The target is leucyl/phenylalanyl-tRNA--protein transferase from Gloeothece citriformis.

Target sequence: MIWDTDSIIQAYAQGYFLMSDEEGTLGWYTSSQRTLIPLDDRFRYPKSLQRVLNQERFTVAINRDFPAVCWGCANRETTWISHELIEIYLQLNQAGWAFSFETWQGNQLAGGILGIAIRGAFIGESMFYNIPDGSKVAMVKLVEHLRARGFVLFDAQLQNPHLARFGSYGISDREYKLLLRKALSSKCHLI

Starting minibinder: MTHMEQAQRLRRLMDAARTQLEWSAIYEQAMALFHAVTDPDVKEELRQILRRLRPLMGLGNHGSR

Predicted structure:
Amino acid sequence: MIWDTDSIIQAYAQGYFLMSDEEGTLGWYTSSQRTLIPLDDRFRYPKSLQRVLNQERFTVAINRDFPAVCWGCANRETTWISHELIEIYLQLNQAGWAFSFETWQGNQLAGGILGIAIRGAFIGESMFYNIPDGSKVAMVKLVEHLRARGFVLFDAQLQNPHLARFGSYGISDREYKLLLRKALSSKCHLI
Amino acid sequence: MTHMEQAQRLRRLMDAARTQLEWSAIYEQAMALFHAVTDPDVKEELRQILRRLRPLMGLGNHGSR
């Protein structure tokens, strides 16, 4: 079955998301409790990460190497990204819907966050790092970027113990769809 | 610990867990082990664990759209 870009974005706009199961079978999912990263004053991070940020060891880029971020996310042993899903992300990136928010140390990719941006919503799909703190710095810088661009929703989809340090919280599917509708009325651009 | 013992430990953790966060953590470990092993009996044990975890995590599978 061909997965066309517009149909995928329409499904995401209705609160669905793609996942691969353990066999690599791609499916549409919802969650009864959606995990958000706060974009307001509830966003937080440990003091130890502030020290890392002050060292300025990484530079930030968007879409500098989107395929490398996709493969980095898929090669993590805890990921559920199939090769078919990577091809979809590449198509969404070419169409202007998917983005990688990256940290670099010169020419070395330190970490990245893969997501889909629709109006005022950023839907985080996955993240990975090659260098310690690469993805954590990427997260803080991404939130700063989203706030500066007027985004209102940072959806992390599923609960993750690593997201709690940033003040992640759950909301019902009903509450999520209300926030999503508001986000989709916003005129935001990630770039 | 053998791969089957690791899988059976994950099943016990799943049965004892009470929060979405706990189930999500077990899901990640089960996915990682599934991709690391080749033994079909271990894969089947993990498959059963993963199928039980998805609804506990609140995931609803809607198939192809």

Every structure and outcome here is computed: a prediction decides how each design fares, and nothing has been measured in an assay.

According to the structural model, Q20N increases binding to the target. In the binder's second helix, Gln20 only grazes the target's Ser31, Gln33 and Gln159, whereas Asn20 rests against both glutamines. The mutation keeps the amide and removes one methylene, so the shorter side chain may simply fit this polar patch better. This design becomes the baseline.

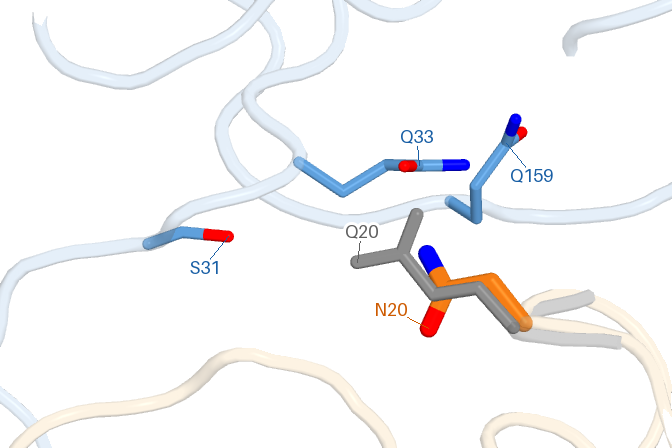
Q20N beside the target's Ser31, Gln33 and Gln159, with the old side chain in gray, the new one in orange and target residues in blue. In every panel, a dashed line is a polar contact in that particular model; some don't hold up in repeat predictions, and the text doesn't count them.

R47N is predicted to be a large step down from the baseline. Arg47, in the binder's third helix, forms a salt bridge with the target's Glu23. Asparagine has neither the charge nor the reach to replace it, which may be why the model can no longer place the binder reliably. Arg47 stays.

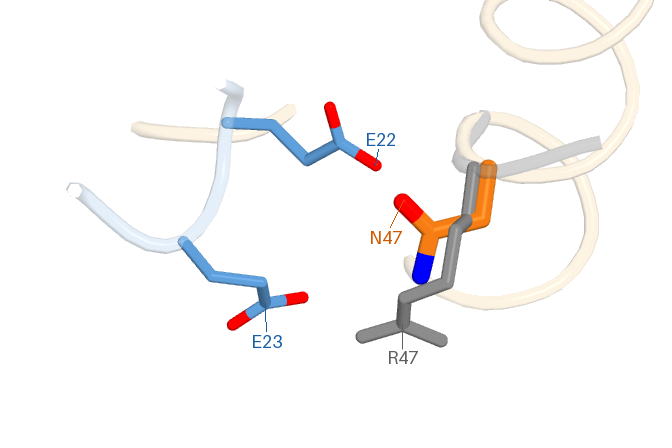
R47N laid onto the earlier design's pose, near the target's Glu22 and Glu23.

Following H62Y, the binder is expected to hold the target less tightly. His62 belongs to a short binder strand that pairs with a strand of the target. It lies against the target's Tyr16, Trp28, Tyr29 and Thr30 and hydrogen bonds to Thr30. Tyrosine keeps the backbone bond to Trp28 but gives up the Thr30 hydrogen bond and the packing with Trp28 and Tyr29. The binder's Asn61 gains a bond to Tyr29, yet the smaller, polar imidazole seems the better fit, and His62 is kept.

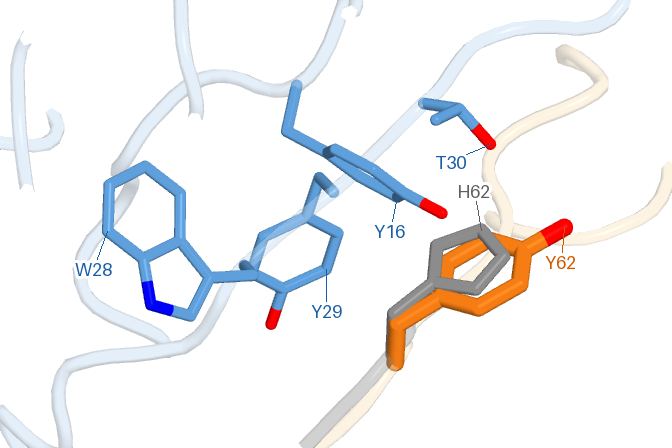
H62Y among the target's Tyr16, Trp28, Tyr29 and Thr30.

With E28D and L50Y together, predicted affinity falls sharply. In the baseline, the binder's Glu28 in the second helix brushes the target's Thr78, Trp80 and Asn160, while Leu50 in the third helix leans on the target's Glu22. The double mutant has no trustworthy docked structure. A shortened acid could lose its reach and a bulky ring could crowd the interface, but this design cannot separate the two, and neither is kept.

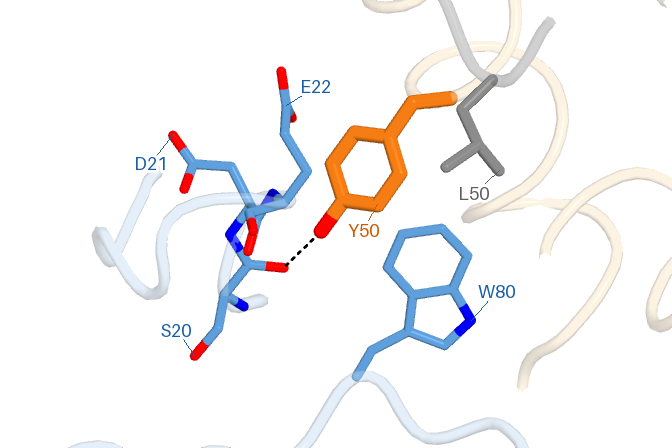
L50Y near the target's Ser20, Asp21, Glu22 and Trp80.

The computed binding outlook for L50M alone is negative. Methionine touches the target's Glu22 just as leucine does. Elsewhere, the binder's Phe34 loses contact with the target's Glu23, and Asn61 gains a hydrogen bond to the target's Tyr29. Compact, branched leucine may support the surrounding packing better than a flexible chain can, so it remains.

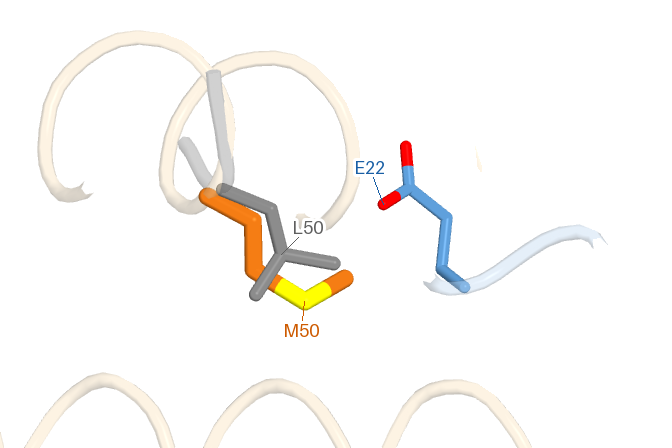
L50M next to the target's Glu22.

The prediction places R54N with G60E above the baseline. In the third helix, Asn54 gives up the salt bridge that Arg54 makes with the target's Glu22 and finds no lasting partner. In the strand, Glu60 keeps glycine's backbone hydrogen bond to the target's Thr30. Hydrogen bonds also appear from the binder's Ser24, Asn61 and Arg65 to the target's Gln159 backbone, Tyr29 and Gln14, respectively, while Arg65 leaves the target's Trp3. Replacing a flexible glycine could steady the strand, though neither mutation can be credited from this design alone. Both carry forward.

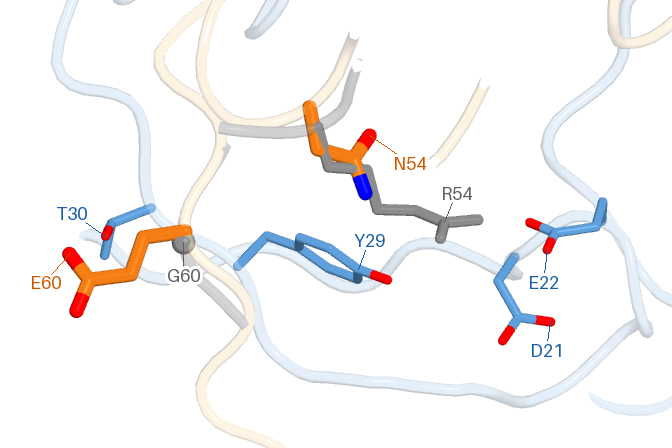
G60E and R54N with the target's Asp21, Glu22, Tyr29 and Thr30.

In the model, M31Y decreases binding. Both side chains at this second-helix position contact the target's Glu22, but with tyrosine the neighboring binder residue, Ala32, loses touch with the target's Glu77. A rigid ring may nudge the helix away where methionine can bend to fit. Met31 stays.

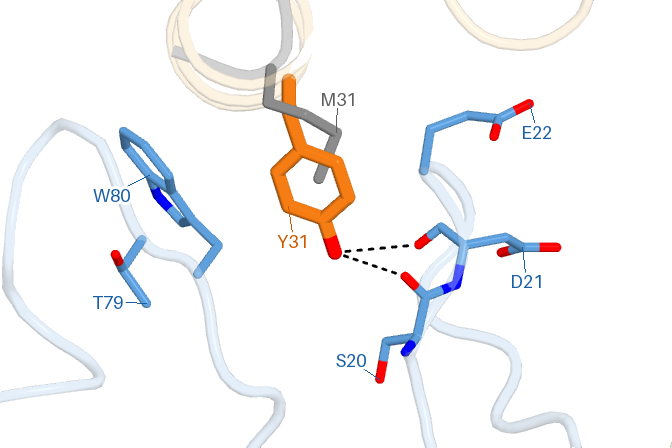
M31Y near the target's Ser20, Asp21, Glu22, Thr79 and Trp80.

Pairing E28D with H35R, both in the second helix, gives a large predicted regression. Asp28 still meets the target's Thr78 but lacks the hydrogen bond to the target's His162 that Glu28 makes in the current baseline. Arg35 packs against the target's Thr79 and bonds to its backbone, where His35 makes only glancing contact. Far along the binder, Arg65 loses the target's Gln14 and Trp28. New contacts evidently do not guarantee a better design. E28D has again come with a partner, so its share of the loss is unclear, and both mutations are dropped.

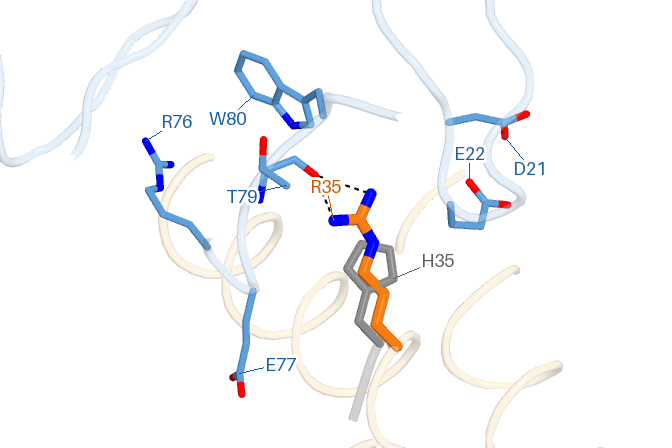
H35R with the target's Asp21, Glu22, Arg76, Glu77, Thr79 and Trp80.

After L59T, the binder is expected to bind far less tightly. Leu59, at the start of the binder's strand, nestles among the target's Phe17, Met19, Tyr29 and Leu158. Threonine is shorter and brings a hydroxyl to this hydrophobic cluster, and the model cannot settle on a binding arrangement for it. Leu59 looks like an anchor and is retained.

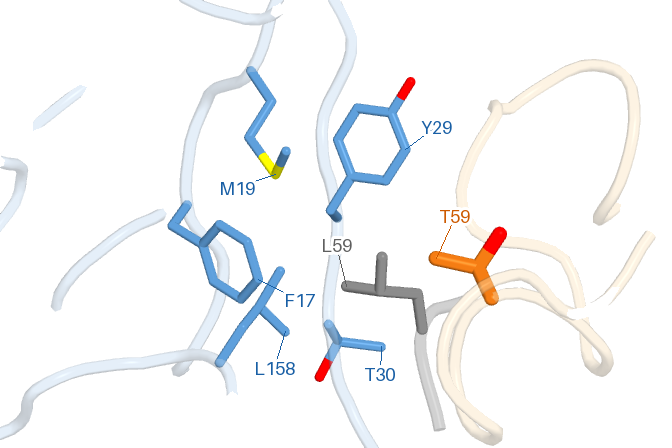
L59T among the target's Phe17, Met19, Tyr29, Thr30 and Leu158.

With E60Y, modelled affinity falls. The backbone bond to the target's Thr30 survives, but the binder's terminal Arg65 loses its contacts with the target's Gln14, Tyr16 and Trp28. The side chain at position 60 may therefore influence how the binder's tail lies, even without a clear partner of its own. Glu60 stays.

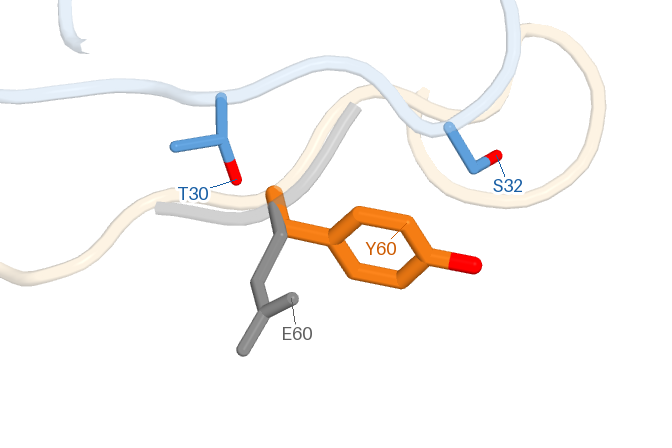
E60Y beside the target's Thr30 and Ser32.

For M57I, the predicted outlook is strongly negative. Met57, at the end of the third helix, only skims the target's Ser31 and Gln33, yet the isoleucine version cannot be docked with any certainty. Such light contacts do not explain the result. One possibility is that a side chain branched close to the backbone disturbs the turn into the strand. Met57 is kept.

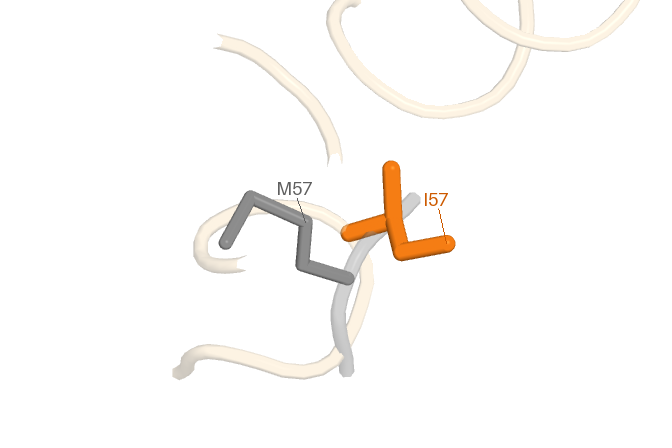
Close-up of M57I, with no target residue near enough to be drawn.

E60K is computed to fall far below the baseline. Lysine reverses the charge while preserving the backbone bond to the target's Thr30. The binder's Met31 gains contact with the target's Trp80, but Arg65 loses the target's Gln14 and Tyr16. As with tyrosine, the loss comes with a looser tail, and the mutation is set aside.

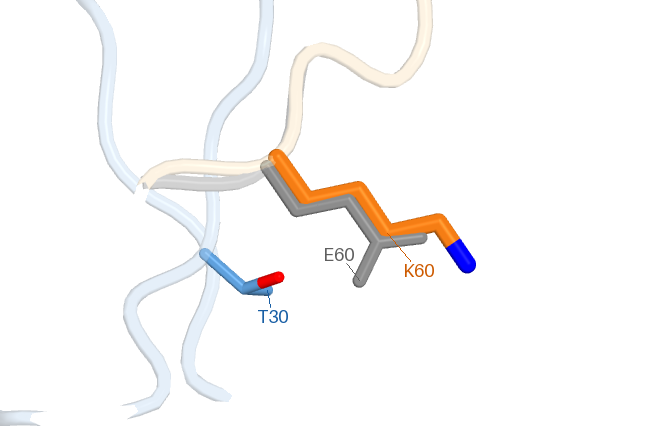
E60K next to the target's Thr30.

The structural model has R65L increasing binding. Arg65, the binder's last residue, hydrogen bonds to the target's Gln14 and lies against its Tyr16 and Trp28. Leucine forfeits the hydrogen bond and keeps both aromatic contacts. This suggests that covering the rings with a nonpolar side chain is worth more here than the polar bond. Leu65 joins the baseline.

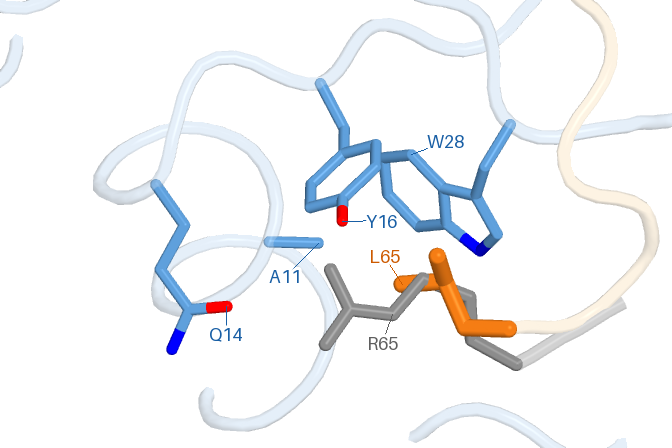
R65L with the target's Ala11, Gln14, Tyr16 and Trp28.

Applied to this new baseline, E60K is a predicted regression. The backbone bond to the target's Thr30 is unchanged, and no other contact shifts to explain the drop. With Arg65 already gone, its lost contacts cannot be the whole reason lysine fares badly. Glu60 remains.

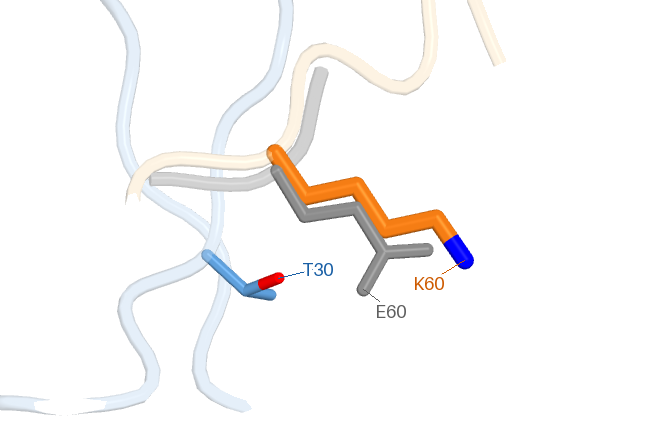
E60K in the Leu65 design, beside the target's Thr30.

Following E60L, the binder is predicted to bind much more weakly. Glu60 pairs with the target's Thr30 through its backbone, which leucine could do in principle, but the model finds no convincing placement for this design. A hydrophobic side chain seems poorly suited to this strand position, and it is not adopted.

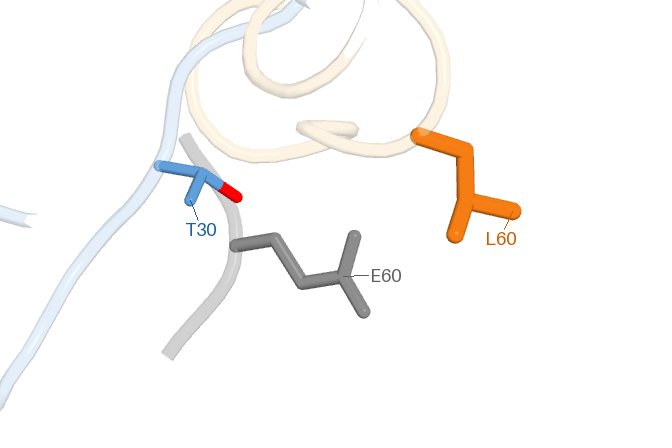
E60L laid onto the earlier design's pose, near the target's Thr30.

With E60Q, computed affinity drops. Glutamine is nearly the same shape as glutamate and keeps the backbone bond to the target's Thr30, and the binder's His35 even picks up contact with the target's Thr79. The contacts do not account for the loss. Since aromatic, basic, aliphatic and neutral amide replacements all trail glutamate, its negative charge probably matters, and Glu60 stays.

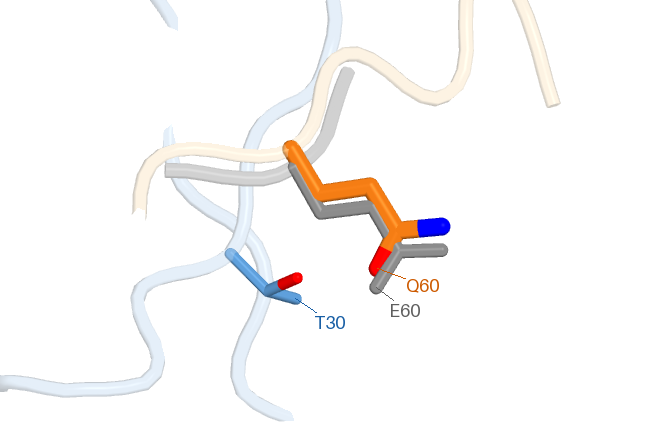
E60Q next to the target's Thr30.

The predicted outlook for N54R is positive. Asn54 has no persistent target contact, while the restored arginine reaches the target's Glu22 and forms a salt bridge, as the binder's Arg51 gives up its own bridge to that residue. Position 54 appears to be the better place from which to meet this acid. The result also suggests that G60E drove the earlier joint gain, although the tail has changed since then. Arg54 is kept.

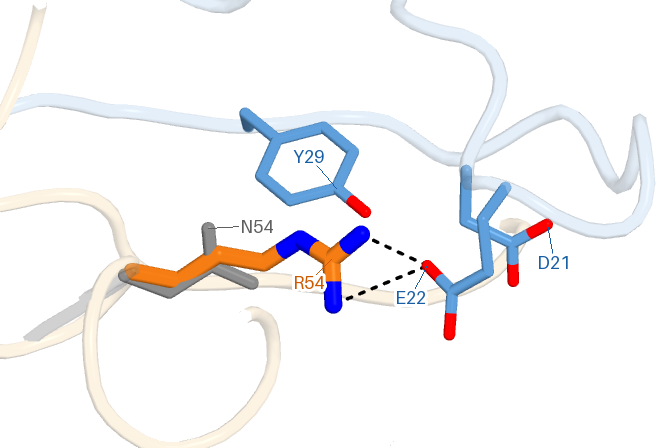
N54R with the target's Asp21, Glu22 and Tyr29.

That design is the best overall. It differs from the start by Q20N, G60E and R65L, is predicted to bind far better, and has a confidently modelled interface.

Final sequence: MTHMEQAQRLRRLMDAARTNLEWSAIYEQAMALFHAVTDPDVKEELRQILRRLRPLMGLENHGSL

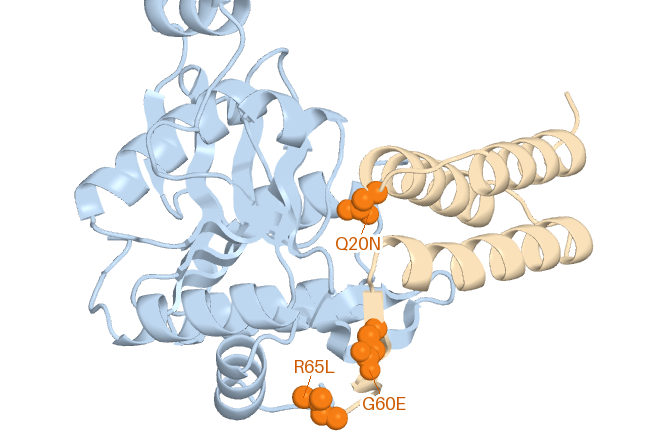
The whole final complex, with the target in pale blue, the binder in pale orange and side chains that differ from the start as orange spheres.

Against this target, the predictions favor a binder strand that pairs backbone to backbone with the target's Trp28, Thr30 and Ser32. Along that stretch, they favor leucine at binder position 59 for the hydrophobic cluster around the target's Phe17 and Met19, glutamate at 60, histidine at 62 to bond with Thr30, and a nonpolar leucine at 65 over the target's Tyr16 and Trp28.

On the helices, the predictions favor long, positive arginines at binder positions 47 and 54, facing the target's Glu23 and Glu22, with Met31 and Leu50 packed against Glu22. The short amide of Asn20 suits the target's Gln33. The binder's Leu21 and Ser24 also meet the target loop around Gln159, though neither was varied.

The predictions argue against shortening and neutralizing Arg47, putting a small polar residue at 59, removing the acid at 60, placing tyrosine at 31 or 62, and swapping in methionine at 50 or isoleucine at 57. E28D, L50Y and H35R appear only in pairs that fare badly, so they merit caution without individual blame.